Client: The target is a DUF4258 domain-containing protein from Cyanobacteriota: MKTTRYFEEFASRKHPEVDREWIKPVLERPVKTEKQANNRISYWGNVEGAGGRVLRVITLEDGETVHNAYFDRNFFRRQQRGEEPK

The starting binder is a nanobody, numbered sequentially along its chain: EVQLVESGGGVVQPGGSLRLSCAASGFTFSENRMYWYRQAAGIERELIASILPGGIPYYVDSVKGRFTISRDNSENTMYLQMNSLRAEDTGLYYCASHGENGVSISASAMKYWGQGTLVTVSS

Structure prediction before any mutation:
């Protein structure tokens, strides 16, 4: 798994609850993807090992180099209400 | 059996255009990342562009602004529109896929390759 320096230094401090093993499945089979204004790519996916919560993974433009990963509570709440994620 | 079949190659003058197609079968095309590579004589295959299942493209700098990758998931087909072609774009163009799950853009990570379609840009 390719990662940015920010991910390595940031993830170890900011989001210690995110298991790295959850990232690749989200990148492979996301329920939603979105290109951000800064050309990074967001991926959202449900994580069984975390009670079905939604993990948001952000990569560089290449779609493989992971920059950030964290649970997206707002997306998860919308999903549970049956709202259409865009 | 997985098959990737490229078409649309040919001979074109500098500044010209070509549209390549990659017809896919034998795997779930709509759920997989797809890739275009090219190989010039005596050189390793190099990535040109990739496209996510949802249609988000990625281009290497040498083709950005000149090439457009797209996909039609209902037809299991990927396309490469090549505009403003240059002599250095001459080569054999391949489509590729992981075939199931994968995220790496490295050629060594690709499980399936087409036979290639030849593009010749000559004056």
């Amino acid at each position: 798994m390719k990662t940015t320096r920010y991910f390595e230094e940031f993830a170890s401090r900011k989001h210690p609850e995110v298991d790295r093993e959850w990232i690749k499945p989200v990148l492979e089979r996301p329920v939603k993807t979105e290109k951000q204004a800064n050309n990074r790519i967001s991926y959202w996916g449900n994580v069984e090992g975390a009670g079905g919560r939604v993990l948001r993974v952000i990569t560089l433009e290449d779609g493989e180099t992971v920059h950030n990963a964290y649970f997206d509570r707002n997306f998860f709440r919308r999903q549970q209400r049956g709202e259409e994620p865009k | 059996e997985v098959q990737l079949v490229e078409s649309g190659g040919g001979v074109v003058q500098p500044g010209g255009s070509l549209r390549l197609s990659c017809a896919a079968s034998g795997f779930t095309f709509s759920e997989n990342r797809m890739y275009w590579y090219r190989q010039a004589a005596g050189i390793e295959r190099e990535l040109i562009a990739s496209i996510l299942p949802g249609g988000i493209p990625y281009y290497v700098d040498s083709v950005k602004g000149r090439f457009t990758i797209s996909r039609d998931n209902s037809e299991n087909t990927m396309y490469l529109q090549m505009n403003s072609l240059r002599a250095e774009d001459t080569g054999l163009y391949y489509c590729a896929s992981h075939g199931e799950n994968g995220v790496s853009i490295s050629a060594s990570a690709m499980k399936y390759w087409g036979q290639g379609t030849l593009v010749t840009v000559s004056s």

Consultant: All the structures and outcomes here are computed predictions, untested by experiment.

Client: The first round is Gly54→Asp + Ser104→Gly in the binder. Gly54 in CDR2 has no steady partner, and Ser104 in CDR3 grazes target Glu64. Is this likely to hurt the interaction?

Consultant: Yes, it likely hurts badly. No reliable bound arrangement emerges, and this round cannot separate the two mutations. The starting binder remains the parent sequence, which changes only when a variant improves on it.

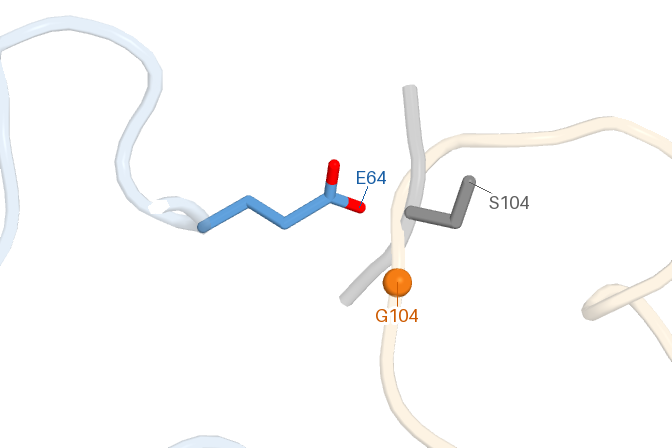
Ser104→Gly beside target Glu64, with the old side chain in gray, the new residue in orange and the target in blue. Dashes in these pictures mark polar contacts in a single prediction; some don't hold up in repeat predictions, and the text doesn't count them.

Client: Binder Asn101 in CDR3 rests against target Glu28, and Ser104 brushes target Glu64. Would Asn101→Gln + Ser104→Lys compromise the binder's hold?

Consultant: Yes, the predicted hold is far weaker, with no dependable placement. Lysine near a glutamate looks attractive, but one or both longer side chains may fit poorly.

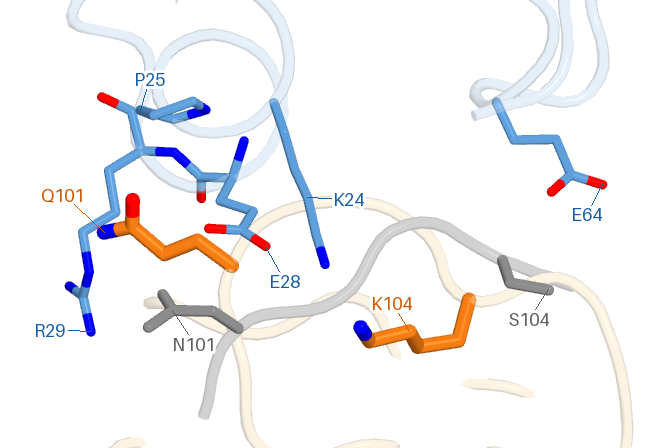
Asn101→Gln + Ser104→Lys overlaid on the parent pose, near target Glu28, Arg29 and Glu64.

Client: Ile56→Ser + Asn101→Lys + Ser104→Trp changes those same positions plus CDR2's Ile56, which lies against target strand residues Thr33, Glu34, Lys35 and Ile41. Would you expect it to help engagement?

Consultant: No, it should hinder engagement severely. The binder has no clear modelled position. Serine may give up nonpolar packing and tryptophan may crowd CDR3, though neither effect is isolated.

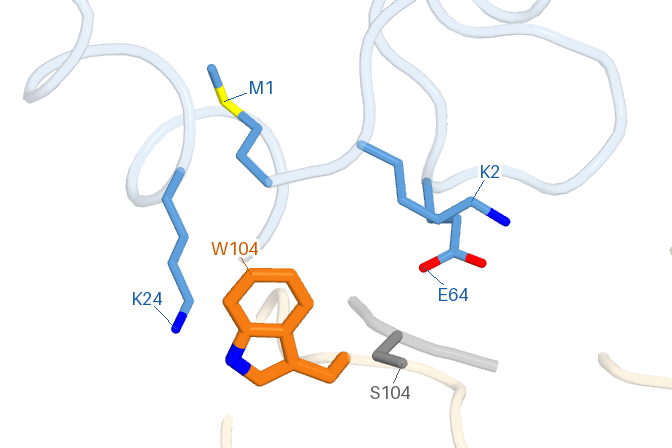
Ser104→Trp overlaid on the parent pose, with target Met1, Lys2, Lys24 and Glu64.

Client: Ser104→Gly alone removes a side chain that only skims target Glu64. Claim: this variant and the parent sequence bind about equally. True or false?

Consultant: False; the variant is predicted to bind far worse and cannot be placed reliably. So light a contact hardly explains that, but glycine may make CDR3 too flexible. This mutation could account for the first round by itself.

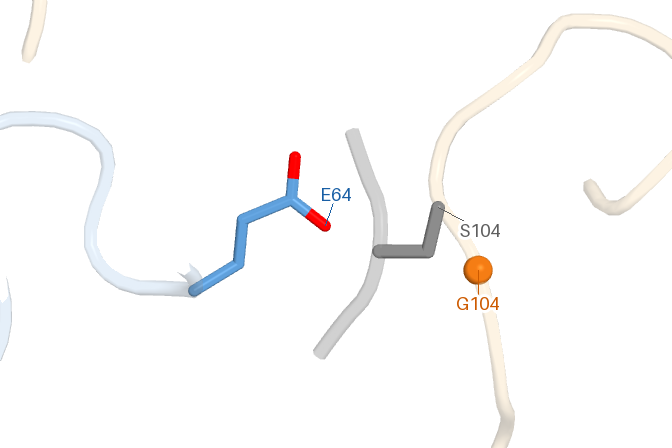
Ser104→Gly superimposed on the parent pose, beside target Glu64.

Client: Binder Tyr58 in CDR2 leans on target loop residues Glu61 and Asp62. Would Tyr58→His be worth keeping?

Consultant: No, predicted binding declines sharply, and the docking becomes uncertain. Histidine's smaller, more polar ring probably cannot cover that loop as tyrosine does.

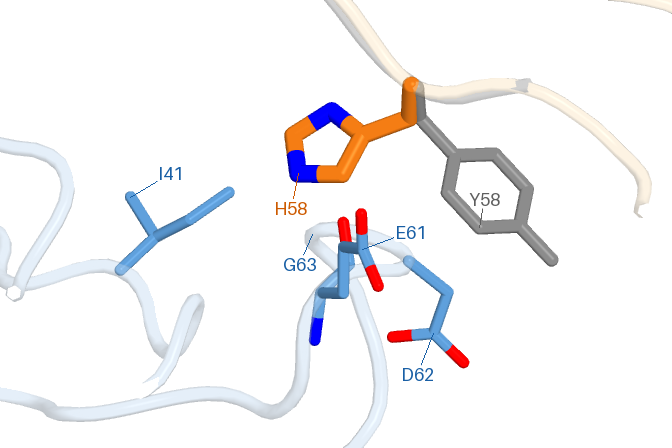
Tyr58→His overlaid on the parent pose, with target Ile41, Glu61, Asp62 and Gly63.

Client: Binder Arg33 in CDR1 hydrogen-bonds to the target backbone at Leu27 and Gly63. Binder Pro57 and Gly102 lightly touch target Lys35 and Glu28, respectively. Is Arg33→Trp + Pro57→Asp + Gly102→His likely to hurt?

Consultant: Yes, the expected loss is large, and no convincing complex emerges. Tryptophan probably cannot bridge those backbone sites as arginine does. Replacing proline and glycine could also reshape two binder loops, so the cause stays open.

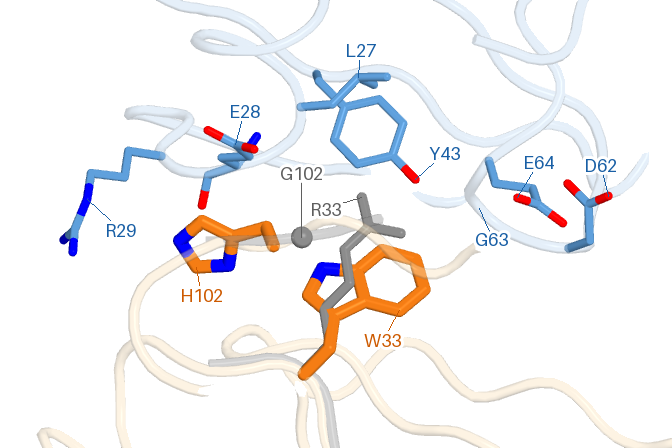
Arg33→Trp + Gly102→His on the parent pose, near target Leu27, Glu28, Tyr43 and Gly63.

Client: Binder Glu31 in CDR1 forms a salt bridge with target Arg29, while Gly102 just reaches target Glu28. Would Glu31→Thr + Gly102→Ser compromise the hold?

Consultant: Yes, probably severely, and the binder's placement is unresolved. Threonine removes the charge, and serine may restrict a turn that needs glycine. Either could contribute.

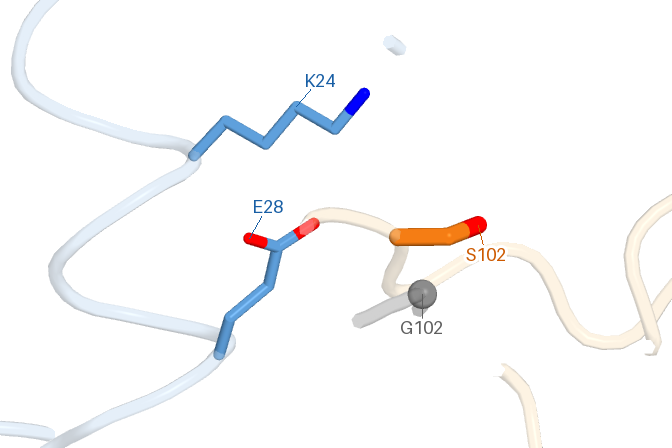
Gly102→Ser with target Lys24 and Glu28.

Client: Next is Glu31→Asp + Ser104→Gly + Ile105→Leu. Glu31 pairs with target Arg29, Ser104 brushes target Glu64, and Ile105 grazes target Asp62 and Glu64. Should this help engagement?

Consultant: No, it should hinder it greatly, leaving no trustworthy pose. Ser104→Gly does comparable damage alone, so this says little about the two conservative mutations.

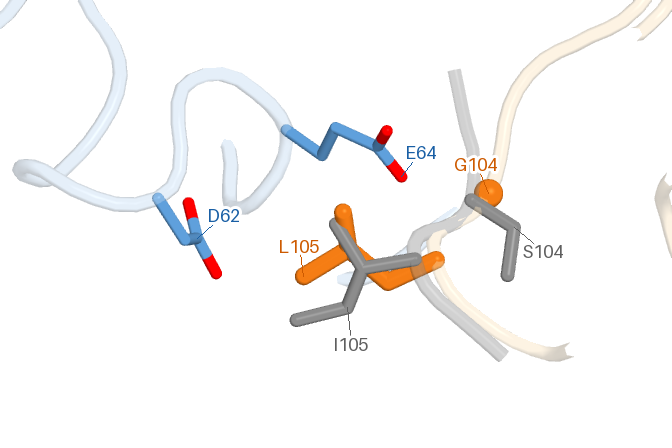
Ser104→Gly + Ile105→Leu with target Asp62 and Glu64.

Client: Gly54→Glu adds a side chain at a CDR2 position with no consistent target contact. Claim: the variant and the parent sequence bind about equally. True or false?

Consultant: False; the variant is predicted to bind better. Glu54 lies against target Thr33 and hydrogen-bonds to it, which probably extends the interface along that strand. The shorter aspartate appears only alongside Ser104→Gly, so the two acids cannot be fairly compared. Gly54→Glu joins the parent sequence.

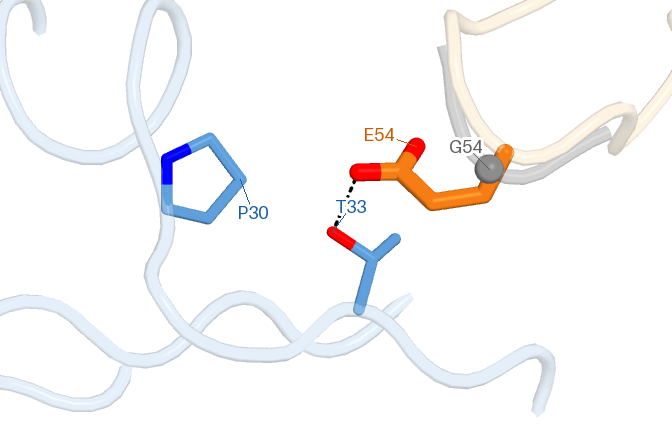
Gly54→Glu with target Pro30 and Thr33.

Client: Binder Tyr58 covers target Glu61 and Asp62, and Val103 in CDR3 sits against Leu27 in a target helix. Would Tyr58→Gly + Val103→Tyr be worth adopting?

Consultant: No, computed binding falls steeply, with no settled arrangement. Glycine removes the ring entirely, and tyrosine may be too large for valine's place. The histidine result suggests that losing Tyr58 could be enough.

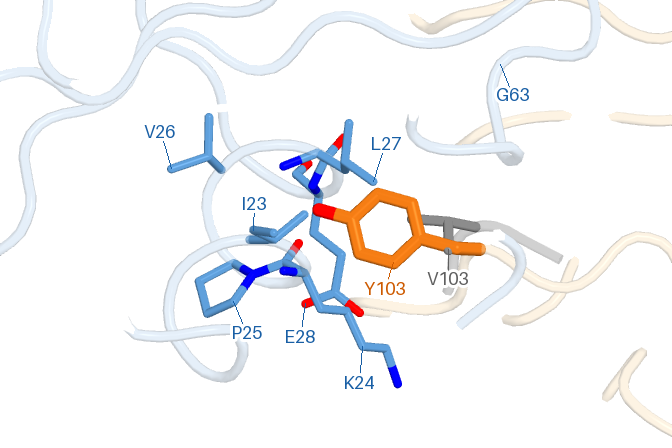
Val103→Tyr overlaid on the parent pose, near target Lys24, Leu27, Glu28 and Gly63.

Client: In the current parent sequence, Asn32 in CDR1 hydrogen-bonds to target Arg29, and Ser104 now hydrogen-bonds to target Glu64. Is Asn32→Tyr + Ser104→Gly likely to hurt the interaction?

Consultant: Yes, it likely hurts a great deal, and the complex is too uncertain to interpret. Glycine lacks the hydroxyl for that bond to the target, another plausible reason serine matters. The tyrosine's own effect is unknown.

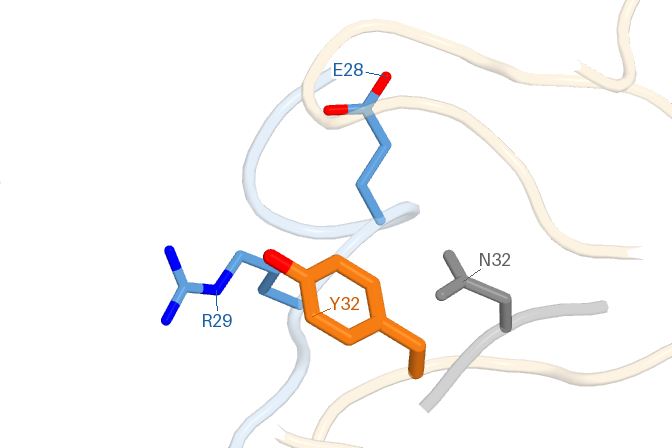
Asn32→Tyr with target Glu28 and Arg29.

Client: Binder Arg33 links the backbones of target Leu27 and Gly63, and Pro57 skims target Lys35. Would Arg33→Ser + Pro57→Ile compromise the hold?

Consultant: Yes, the modelled hold is much poorer, without a credible pose. Serine is probably too short to span those sites, although losing proline's rigidity in CDR2 may also count.

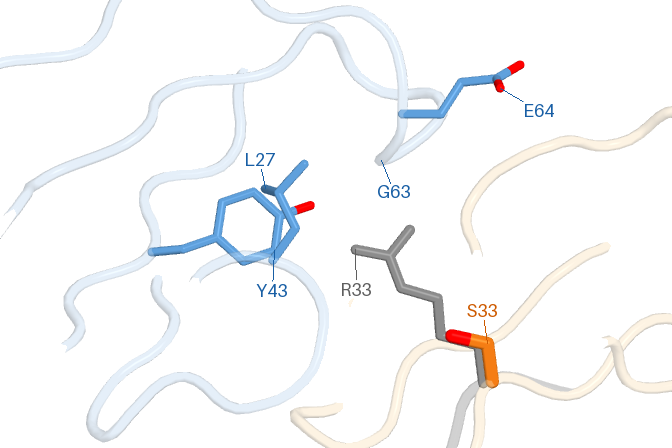
Arg33→Ser superimposed on the parent pose, with target Leu27, Tyr43, Gly63 and Glu64.

Client: Ser104→His puts another polar side chain where serine bonds to target Glu64. Would you expect that to help engagement?

Consultant: No, it should set engagement far back, and no reliable placement remains. Histidine can donate a hydrogen bond, but its ring may not fit the same geometry. Together with the glycine result, this suggests a need for both small size and a hydroxyl.

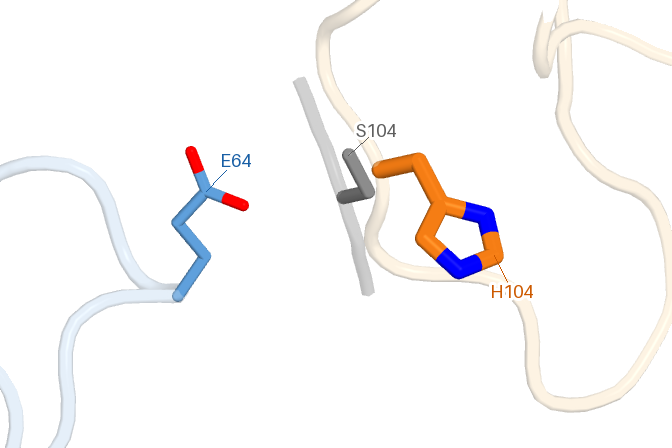
Ser104→His overlaid on the parent pose, beside target Glu64.

Client: Binder Glu31 meets target Arg29 through a salt bridge and a backbone hydrogen bond, while Ser104 bonds to target Glu64. Claim: Glu31→Asp + Ser104→Gly leaves binding about equal. True or false?

Consultant: False; predicted binding is far worse, with no well-defined complex. Aspartate keeps the charge at shorter reach, but the loss of Ser104 probably masks whatever that does.

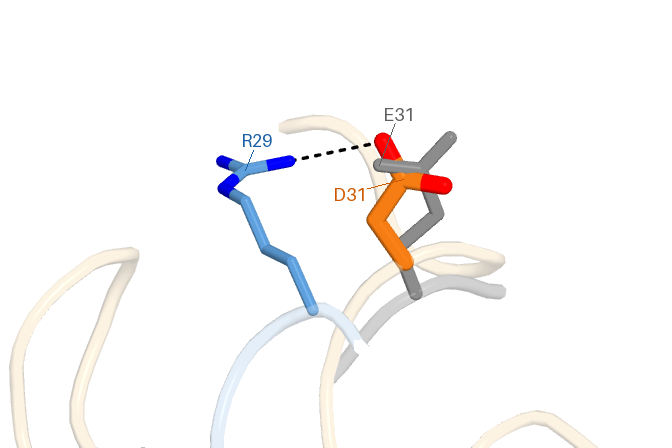
Glu31→Asp with target Arg29.

Client: Tyr58→Lys puts a positive charge where the binder's ring rests on target Glu61 and Asp62. Would it be worth keeping?

Consultant: No, expected binding drops heavily, and the binder's position is uncertain. As with histidine, the likely problem is losing tyrosine's broad, flat surface. An acidic patch does not automatically favor a basic partner.

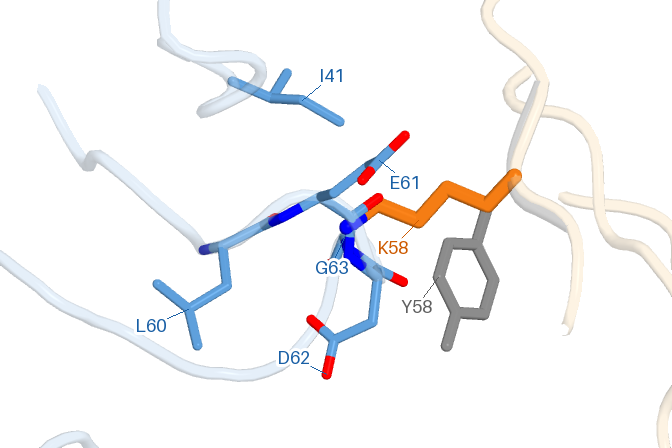
Tyr58→Lys on the parent pose, near target Ile41, Glu61 and Asp62.

Client: Binder Glu31 and Asn32 both bond to target Arg29, and Ile105 presses against target Glu64. Is Glu31→Pro + Asn32→Gln + Ile105→Leu likely to hurt the interaction?

Consultant: No, it should actually help. Neither Pro31 nor Gln32 keeps a steady target contact, but Leu105 rests on target Glu64 and adds a backbone hydrogen bond to it. Leucine may seat CDR3 better, and proline may stiffen CDR1, though no single mutation can take the credit. Leucine's earlier poor showing comes in company with Ser104→Gly. All three mutations enter the parent sequence.

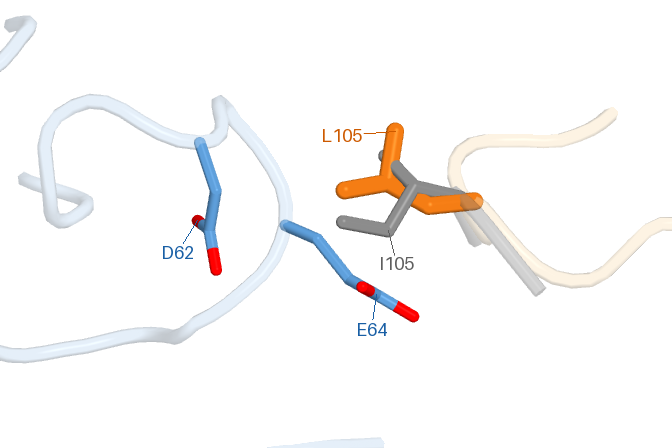
Ile105→Leu with target Asp62 and Glu64.

Client: Binder Asn101 now lies against target Glu28 and hydrogen-bonds to target Arg29, while Leu105 holds target Glu64. Would Asn101→Tyr + Leu105→Tyr compromise the hold?

Consultant: Yes, the predicted hold is far weaker, although the binder still has a defined pose. Tyr101 contacts target Glu28 and Arg29, and Tyr105 lies on target Asp62 and Glu64 and hydrogen-bonds to target Lys2. Both earlier hydrogen bonds are gone, so the bulky rings may shift CDR3 out of a better position. The parent sequence stays as it is.

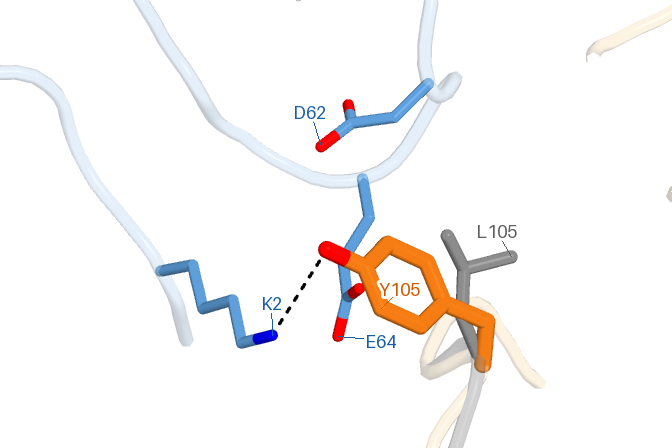
Leu105→Tyr with target Lys2, Asp62 and Glu64.

Client: Binder Gln32 has no steady partner, whereas Asn101 contacts target Glu28 and Arg29. Would you expect Gln32→Asn + Asn101→Gly to help engagement?

Consultant: Yes, it should help. The restored Asn32 hydrogen-bonds to target Arg29, while Gly101 only brushes that arginine and target Glu28. The arginine also gains a salt bridge with binder Glu100, plus packing and a backbone hydrogen bond with binder Pro31. The smaller residues may let CDR1 and CDR3 close around it, though their contributions are not separated. Both mutations are carried forward.

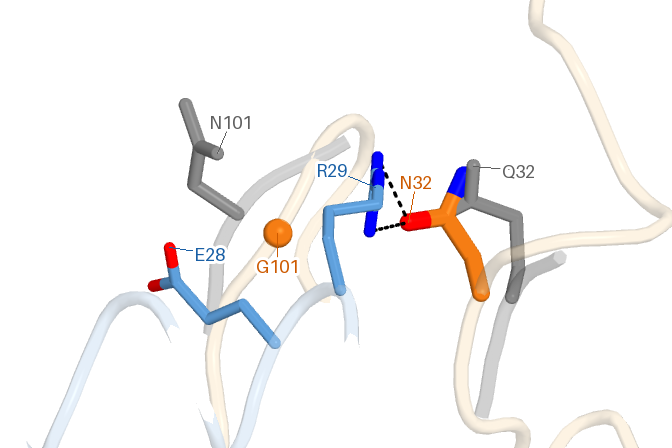
Gln32→Asn + Asn101→Gly with target Glu28 and Arg29.

Client: Binder Arg33 bonds to the backbone of target Leu27 and Gly63, and Leu52 in CDR2 nestles against target Ile41 and Tyr43. Claim: Arg33→Ile + Leu52→Tyr binds about as well as the parent sequence. True or false?

Consultant: False; modelled binding is far worse, with no dependable pose. Isoleucine's side chain cannot make arginine's hydrogen bonds, and tyrosine may overfill leucine's spot. Either could explain the loss.

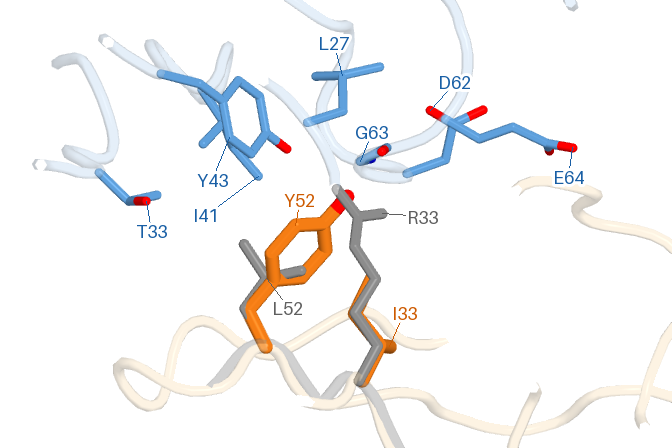
Arg33→Ile + Leu52→Tyr overlaid on the parent pose, near target Leu27, Ile41, Tyr43 and Gly63.

Client: Which design ranks highest overall?

Consultant: The one carrying Glu31→Pro + Gly54→Glu + Asn101→Gly + Ile105→Leu. It is predicted to bind far better than the start, and its interface is modelled with confidence.

Its sequence is: EVQLVESGGGVVQPGGSLRLSCAASGFTFSPNRMYWYRQAAGIERELIASILPEGIPYYVDSVKGRFTISRDNSENTMYLQMNSLRAEDTGLYYCASHGEGGVSLSASAMKYWGQGTLVTVSS

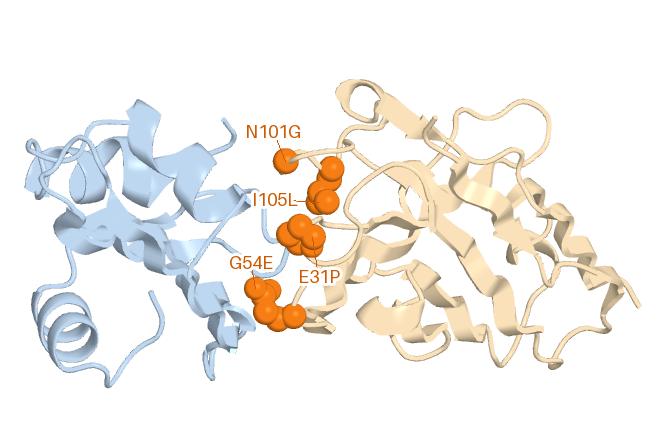
The whole final complex, with the target in pale blue, the binder in pale orange and side chains that differ from the start as orange spheres.

Client: What does this target want from a binder?

Consultant: The predictions most clearly favor keeping two binder residues, since single mutations at either are very costly. Tyr58 lays a broad ring over target Glu61 and Asp62, and Ser104 offers a small hydroxyl side chain to target Glu64. Glutamate at binder position 54, reaching target Thr33, is the only gain traced to one mutation.

With less certainty, because the mutations come in groups, they favor binder Arg33 as a long hydrogen-bond donor to the target backbone at Leu27 and Gly63. They also favor aliphatic side chains: Leu52 and Ile56 against the target's strands, Val103 on target Leu27, and Leu105 by target Asp62 and Glu64. Around target Arg29, the preferred binder combination is Pro31, Asn32 and an acidic Glu100, with glycines at 101 and 102, the latter making a backbone hydrogen bond to target Glu28. Framework Lys64 of the binder forms a salt bridge with target Glu61, but no round varies it.

The predictions argue against glycine or bulk at binder position 104, against trading Tyr58 for a smaller ring or a positive charge, and against crowding CDR3 with aromatic residues. Close fit appears to matter more here than charge matching or added surface.